Engineer: The target is a class II aldolase/adducin N-terminal domain-containing protein from Alkalispirochaeta, possibly just one domain of it, and the binder is a nanobody.

Target: MLLVMNMEGDVLEGEGRPSTEYKLHREVYRRRSDITAVIHAHPPKAVAFTIAGRRLDTGLLPECVVTLGNVPVAPYALPGTEALPRSMTELICLSDVVLLARHGSVTAGTSLGEAFKKLEKLEQCAQIQLYAEALGGPKPFSSREIADLEGLRGHYGVNSRTMSFGEA

Starting nanobody: QVQLQESGGGLVQPGGSLRLSCAASGSISSFYFMGWYRQAPGKQRELVAAIIEGYPPAYADSVKGRFTISRDNAKNTVYLQMNSLKPEDTAVYYCTATSAEDGEKYWGQGTQVTVSS

The predicted pose of the binder on its target:
Amino acid sequence: MLLVMNMEGDVLEGEGRPSTEYKLHREVYRRRSDITAVIHAHPPKAVAFTIAGRRLDTGLLPECVVTLGNVPVAPYALPGTEALPRSMTELICLSDVVLLARHGSVTAGTSLGEAFKKLEKLEQCAQIQLYAEALGGPKPFSSREIADLEGLRGHYGVNSRTMSFGEA
Amino acid sequence: QVQLQESGGGLVQPGGSLRLSCAASGSISSFYFMGWYRQAPGKQRELVAAIIEGYPPAYADSVKGRFTISRDNAKNTVYLQMNSLKPEDTAVYYCTATSAEDGEKYWGQGTQVTVSS
Repeated sequence: MLLVMNMEGDVLEGEGRPSTEYKLHREVYRRRSDITAVIHAHPPKAVAFTIAGRRLDTGLLPECVVTLGNVPVAPYALPGTEALPRSMTELICLSDVVLLARHGSVTAGTSLGEAFKKLEKLEQCAQIQLYAEALGGPKPFSSREIADLEGLRGHYGVNSRTMSFGEA
Repeated sequence: QVQLQESGGGLVQPGGSLRLSCAASGSISSFYFMGWYRQAPGKQRELVAAIIEGYPPAYADSVKGRFTISRDNAKNTVYLQMNSLKPEDTAVYYCTATSAEDGEKYWGQGTQVTVSS
């Protein structure tokens, strides 16, 4: 299910009425004054990693390093409860993109297009990693290559808040 | 039951350094998230630095390159080394931790950091 809301809490896309998942959007807006669009979705390939106990490695693709950074996963929280938005409170302060274990994703941006692009890249990265695993496993970039890619955000015009992949 | 106790705050001149400590006590065996928030007068509380299990340390843009967060697992203590301090860093600094076992969040009482000439 895809639910798209603006800062005032109006449902712009999606079916049904707001629920505790509406509170995911509100939690982002409460923590991030720079964010004007939030998408909560259930991307099956990205979510599958959180169920399998495997790390979705956005460091495998240059565009994902630049636009997504190292995507954190909030620990499992019971859906329909206040525990769900609370599980990501600190993570959304550090990253525009957060996975919710066994549940879905939250992507944030300064426009719906920006937030949607991050969602698409998240699922694309997950899909490509699944293919790479089937072909014998991914070959990661070196720490130097990751650092070089992280340094290119200005060239791509990326304003996203991202977590780093760390230092070598 | 977990209690967090901060120490190391104080008054320092611009360009100076401070090291904050946050010791966790109680029967918690692991924390998913340990970190520091700060709140300046008239402003909202903001995340400064964090250690998240399975990830490299994370920092707010305003402190990257100047602050370093670290953890001593043997002492169940998290540290914030603050270098090149600026007047804008003046705030009450709060330690927080989230239990990996049940997701409960714990907060310290806060320690004042004042950077002024």

Where does it sit?

Analyst: Against helical target residues, including Glu90, Leu91 and Leu94, and loops carrying Arg55, Asn70, Pro72, Pro75 and Met163. Numbering is sequential along each chain, with no antibody scheme. All structures and binding outcomes here are computed, and none is measured.

Engineer: The binder's Lys105, in CDR3, forms a salt bridge with target Glu90. I'm worried Lys105Tyr might wreck binding. Should I be?

Analyst: Yes, binding is predicted to worsen, and the variant has no reliable pose. Tyrosine cannot replace the charge pairing, which may be why.

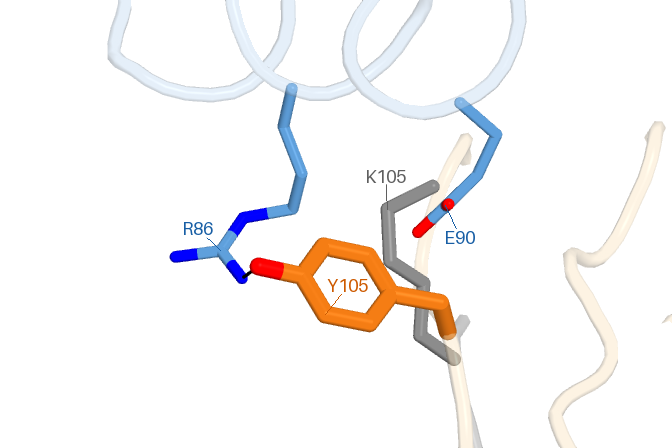
Lys105Tyr near target Arg86 and Glu90, with the old side chain gray, the new one orange and target residues blue. Only one of the repeated predictions is pictured each time, with dashes for its possible hydrogen bonds; a bond that most other predictions lack is treated as absent in the text.

Engineer: In CDR1, Tyr32 rests on target Pro75. In CDR2, Tyr55 contacts the target's Arg55, Asn70, Pro72 and Met163 and hydrogen-bonds to the backbone of Val71 and Val73. Assume Tyr32Leu/Tyr55Glu is introduced. Is binding predicted to drop?

Analyst: Yes, sharply, with no dependable placement on the target. Removing two aromatic rings probably costs packing, but their shares can't be separated.

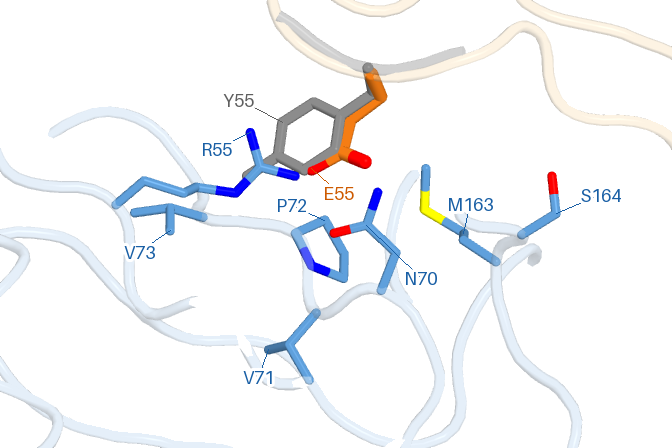
Tyr55Glu, overlaid on the starting pose, with target Arg55, Asn70, Pro72 and Met163.

Engineer: Gly103, in CDR3, has no consistent target contact. Tell me whether Gly103Ile gains or loses affinity.

Analyst: It gains a great deal of predicted affinity and becomes the current lead. Ile103 lies against target Pro75, Ala83, Arg86 and Ser87, and its backbone hydrogen-bonds to Arg86. Elsewhere, binder Glu104 pairs with Arg86, Tyr32 reaches target Ser87, and Tyr37 hydrogen-bonds to target Glu90. The branched side chain likely fills unused space and steadies the loop.

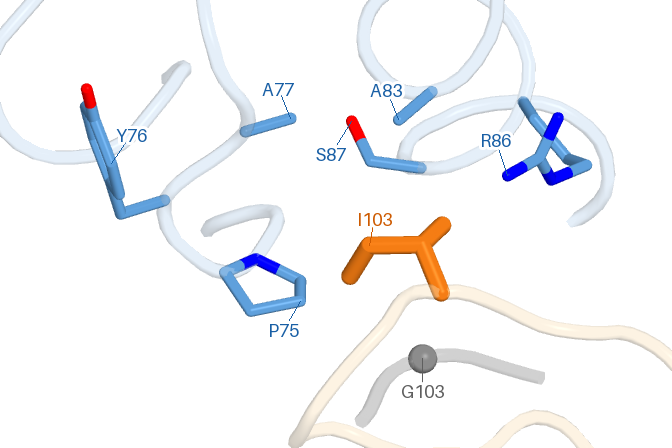
Gly103Ile among target Pro75, Ala83, Arg86 and Ser87.

Engineer: Phe33, in CDR1, leans on target Glu90. Should I worry about Phe33Arg?

Analyst: Yes, predicted binding is far worse, and no convincing pose emerges. Despite the nearby acid, this position may need a flat nonpolar ring more than a positive charge.

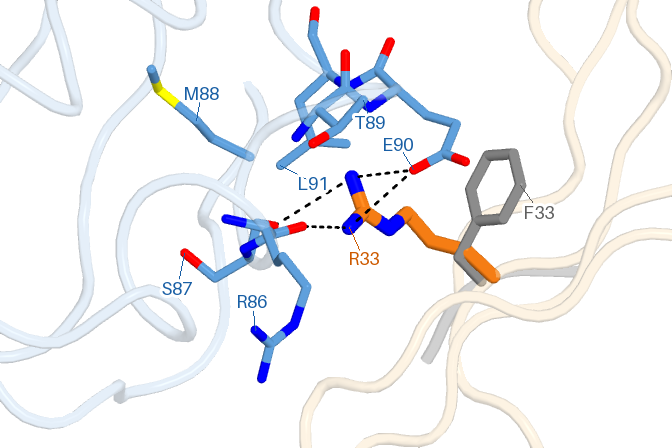
Phe33Arg beside target Thr89, Glu90 and Leu91.

Engineer: In the current lead, Lys105 touches target Arg86 and Thr89 as well as pairing with Glu90. Assume Lys105Tyr goes in here. Does predicted binding drop?

Analyst: It does. Tyr105 keeps both neighbors and hydrogen-bonds to target Thr89 and the Arg86 backbone, but that apparently doesn't repay the lost salt bridge.

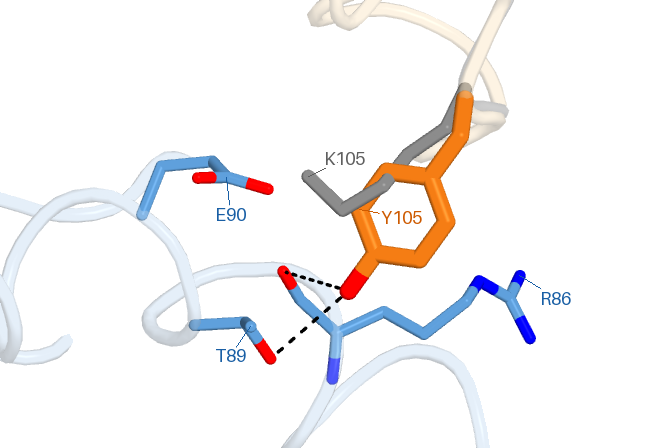
Lys105Tyr with target Arg86, Thr89 and Glu90.

Engineer: Tyr55 still meets the target's Asn70–Val73 stretch and Met163, and Lys105 still pairs with Glu90. Does Tyr55Asp/Lys105Asp gain or lose affinity?

Analyst: It loses heavily in the prediction. Asp55 forms a salt bridge with target Arg55 and a hydrogen bond with Asn70, but gives up Pro72 and the backbone bonds. Asp105 puts a negative charge beside target Glu90. Lost packing and repulsion could both contribute.

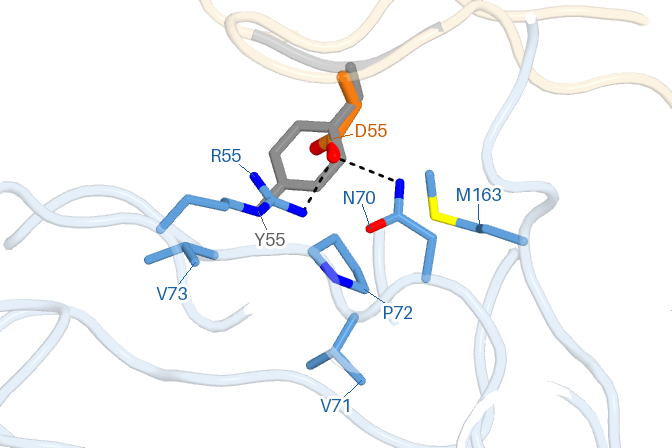
Tyr55Asp with target Arg55, Asn70, Pro72 and Met163.

Engineer: I'm worried about Ile103Pro/Lys105Glu, which replaces the isoleucine against target Pro75, Ala83, Arg86 and Ser87, and the lysine paired with Glu90. Should I be?

Analyst: Yes, binding is expected to fall steeply. Pro103 holds on to target Ala83 and Arg86, backbone bond included, but not Pro75 or Ser87. Glu105 sits near the like-charged Glu90, and binder Glu104 loses its salt bridge. Proline may cover too little surface or reshape the loop, though it isn't the only change.

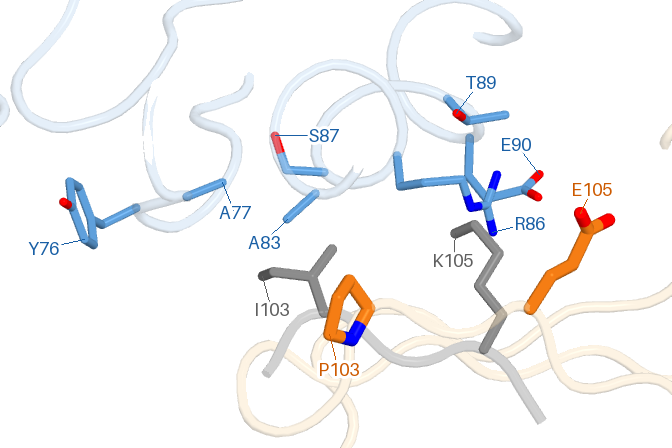
Ile103Pro/Lys105Glu with target Ala83, Arg86, Ser87 and Glu90.

Engineer: Assume Ile103Phe alone, replacing that same packed, backbone-bonded isoleucine. Is a drop predicted?

Analyst: Yes. Phe103 keeps the same neighbors and adds target Tyr76 and Ala77, but its backbone bond to Arg86 passes to binder Asp102. Binder Tyr32 also leaves target Ser87, and Tyr55 leaves Val71. The bulkier ring seems to shift the binder, so touching more need not mean fitting better.

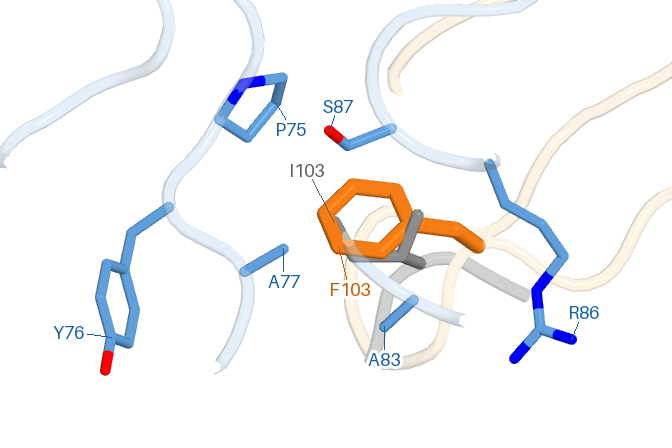
Ile103Phe with target Pro75, Tyr76, Ala77, Ala83 and Arg86.

Engineer: Tell me whether Lys105Glu by itself, replacing the lysine paired with target Glu90, gains or loses affinity.

Analyst: It is predicted to lose affinity. Glu105 finds a salt bridge with target Arg31 but stays close to Glu90, and binder Tyr32 slips off target Ser87. In this setting, repulsion plausibly outweighs the new pairing.

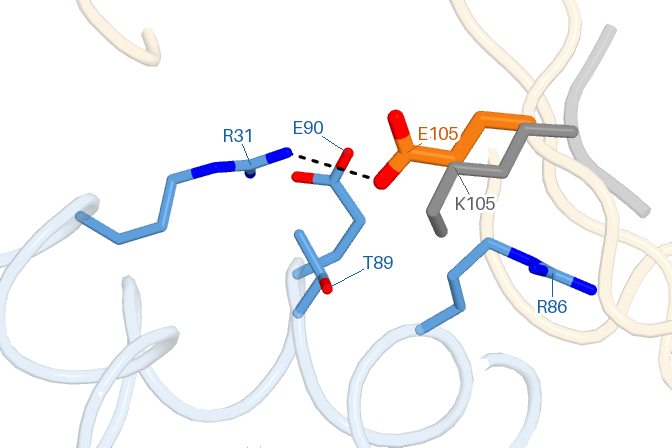
Lys105Glu with target Arg31, Arg86 and Glu90.

Engineer: In CDR2, Ile52 contacts target Leu91 and Met163, while Tyr55 packs around Pro72 and bonds to the Val71 and Val73 backbone. Might Ile52Val/Tyr55Ile wreck binding?

Analyst: No, it is predicted to enhance it, and this becomes the current lead. Val52 keeps both partners. Ile55 nestles against target Arg55, Asn70, Pro72 and Met163 without those hydrogen bonds, while binder Tyr32 reaches target Leu91 and Ala100 reaches Pro75. Compact nonpolar side chains may seat the binder better, though neither substitution can be credited alone.

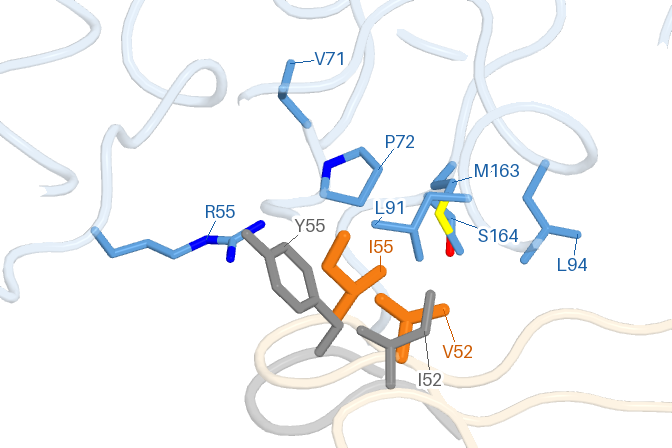
Ile52Val/Tyr55Ile with target Arg55, Pro72, Leu91 and Met163.

Engineer: Thr98, in CDR3, only grazes target Glu90, while Lys105 packs and pairs with it. Assume Thr98Ile/Lys105Glu is introduced. Is binding predicted to drop?

Analyst: No, it's predicted to rise, making this the current lead. Ile98 and Glu105 both press against target Glu90, and binder Tyr37 packs there too and hydrogen-bonds to target Arg31. Binder Ile103 trades target Pro75 for Ala77. Added packing may offset the like charges. Lys105Glu alone scores worse in an earlier lead, which points toward Ile98, but CDR2 also differs now, so that remains an inference.

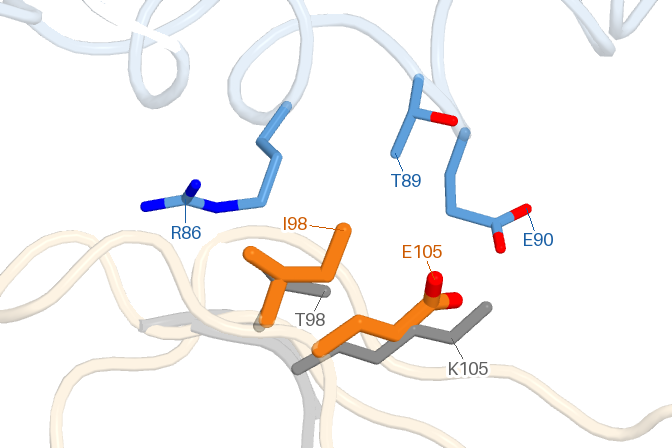
Thr98Ile/Lys105Glu with target Arg86, Thr89 and Glu90.

Engineer: Phe33 rests on target Glu90, and Asp102, in CDR3, just brushes target Arg86. Does Phe33Ala/Asp102Phe gain or lose affinity?

Analyst: The predicted loss is large, with no trustworthy pose. As with Phe33Arg, removing the ring is a plausible cause, but Phe102 may contribute.

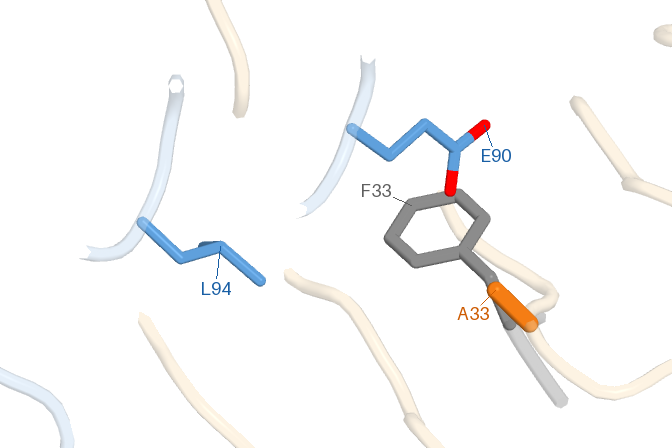
Phe33Ala with target Glu90 and Leu94.

Engineer: Tyr32 now lies on target Pro75 and Ser87 and hydrogen-bonds to the Ser87 backbone. Should Tyr32Trp worry me?

Analyst: Yes, modelled binding is much worse. Trp32 keeps both neighbors and adds target Leu91, but loses the hydrogen bond. Binder Ala100 comes off target Pro75, and Ile103 moves from Ala77 back to Pro75. The missing hydroxyl and larger ring may both disturb the fit.

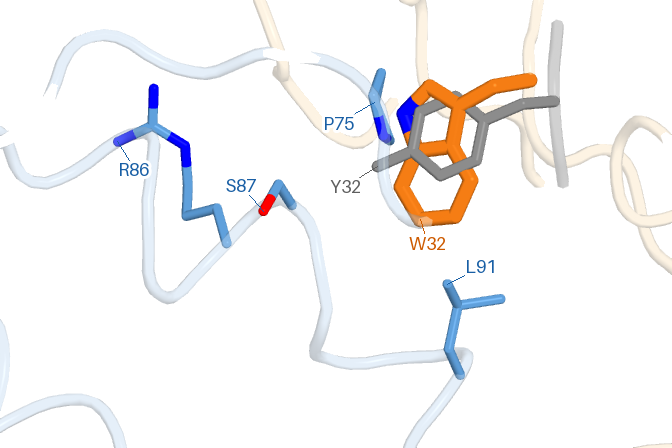
Tyr32Trp with target Pro75, Ser87 and Leu91.

Engineer: Assume Ile55Gln, replacing the isoleucine against target Arg55, Asn70, Pro72 and Met163. Is binding expected to drop?

Analyst: Yes. Gln55 hydrogen-bonds to target Asn70 and keeps Met163, but loses Arg55 and Pro72. Nonpolar coverage seems more valuable here than a polar bond.

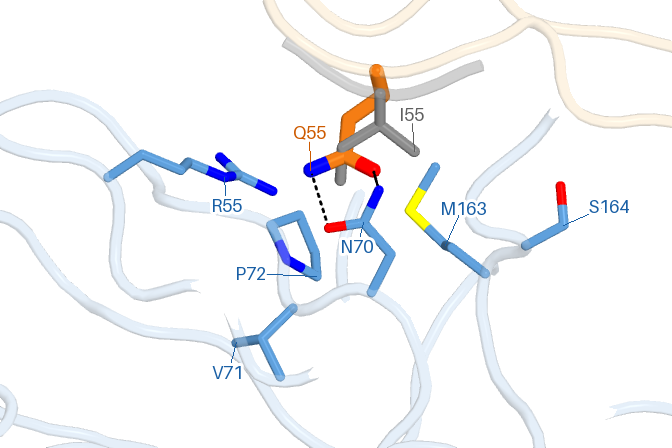
Ile55Gln with target Arg55, Asn70, Pro72 and Met163.

Engineer: Tyr32 holds target Pro75 and Ser87, and Ile55 covers the patch around Pro72. Tell me whether Tyr32Arg/Ile55Asp gains or loses affinity.

Analyst: Predicted affinity falls a long way, and the pose is uncertain. Both substitutions put charge where a ring or nonpolar side chain packs, so either could be responsible.

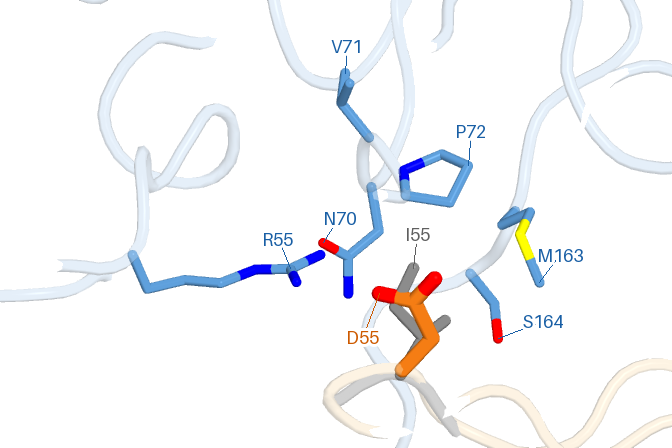
Ile55Asp, overlaid on the current lead's pose, with target Arg55, Asn70, Pro72 and Met163.

Engineer: Which design comes out best overall?

Analyst: The one carrying Ile52Val/Tyr55Ile/Thr98Ile/Gly103Ile/Lys105Glu. It is predicted to bind far better than the start, with a confidently modelled interface.

Final nanobody: QVQLQESGGGLVQPGGSLRLSCAASGSISSFYFMGWYRQAPGKQRELVAAIVEGIPPAYADSVKGRFTISRDNAKNTVYLQMNSLKPEDTAVYYCTAISAEDIEEYWGQGTQVTVSS

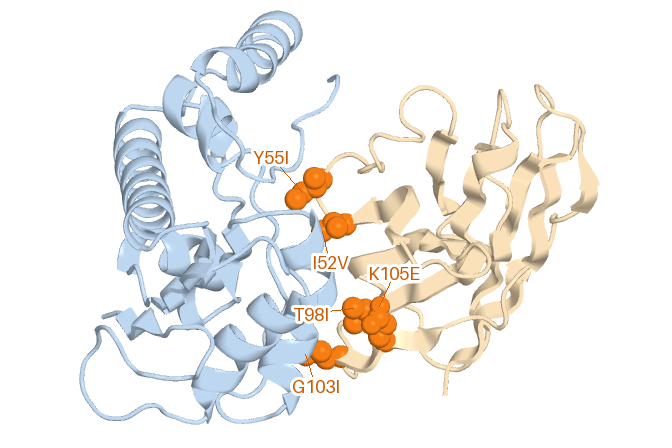
The whole final complex, with the target pale blue, the binder pale orange and side chains that differ from the start as orange spheres.

Engineer: So what does this target want from a binder?

Analyst: The predictions mostly favor well-fitted nonpolar packing. The clearest case is isoleucine at binder position 103, against target Ala83, Arg86 and Ser87, where glycine offers nothing to pack and phenylalanine seems too bulky. In CDR2 they favor Val52 with Ile55, covering target Leu91, Met163 and Pro72. In CDR1 they favor keeping Tyr32, with its bond to the target's Ser87 backbone, and Phe33 on Glu90.

Binder Tyr37 and Ile98 also surround target Glu90, while Glu104 pairs with Arg86 and Leu47 and Pro56 add packing, though none of these is varied alone. Position 105 depends on context: lysine beats tyrosine and glutamate in single substitutions, yet glutamate is tolerated in the design with Ile98.

The predictions argue against tryptophan at 32, arginine at 33, and glutamine at 55, and every variant with an acid at 55 or proline at 103 also fares poorly, though always alongside another change. Avoid trading snug packing for a new hydrogen bond or salt bridge.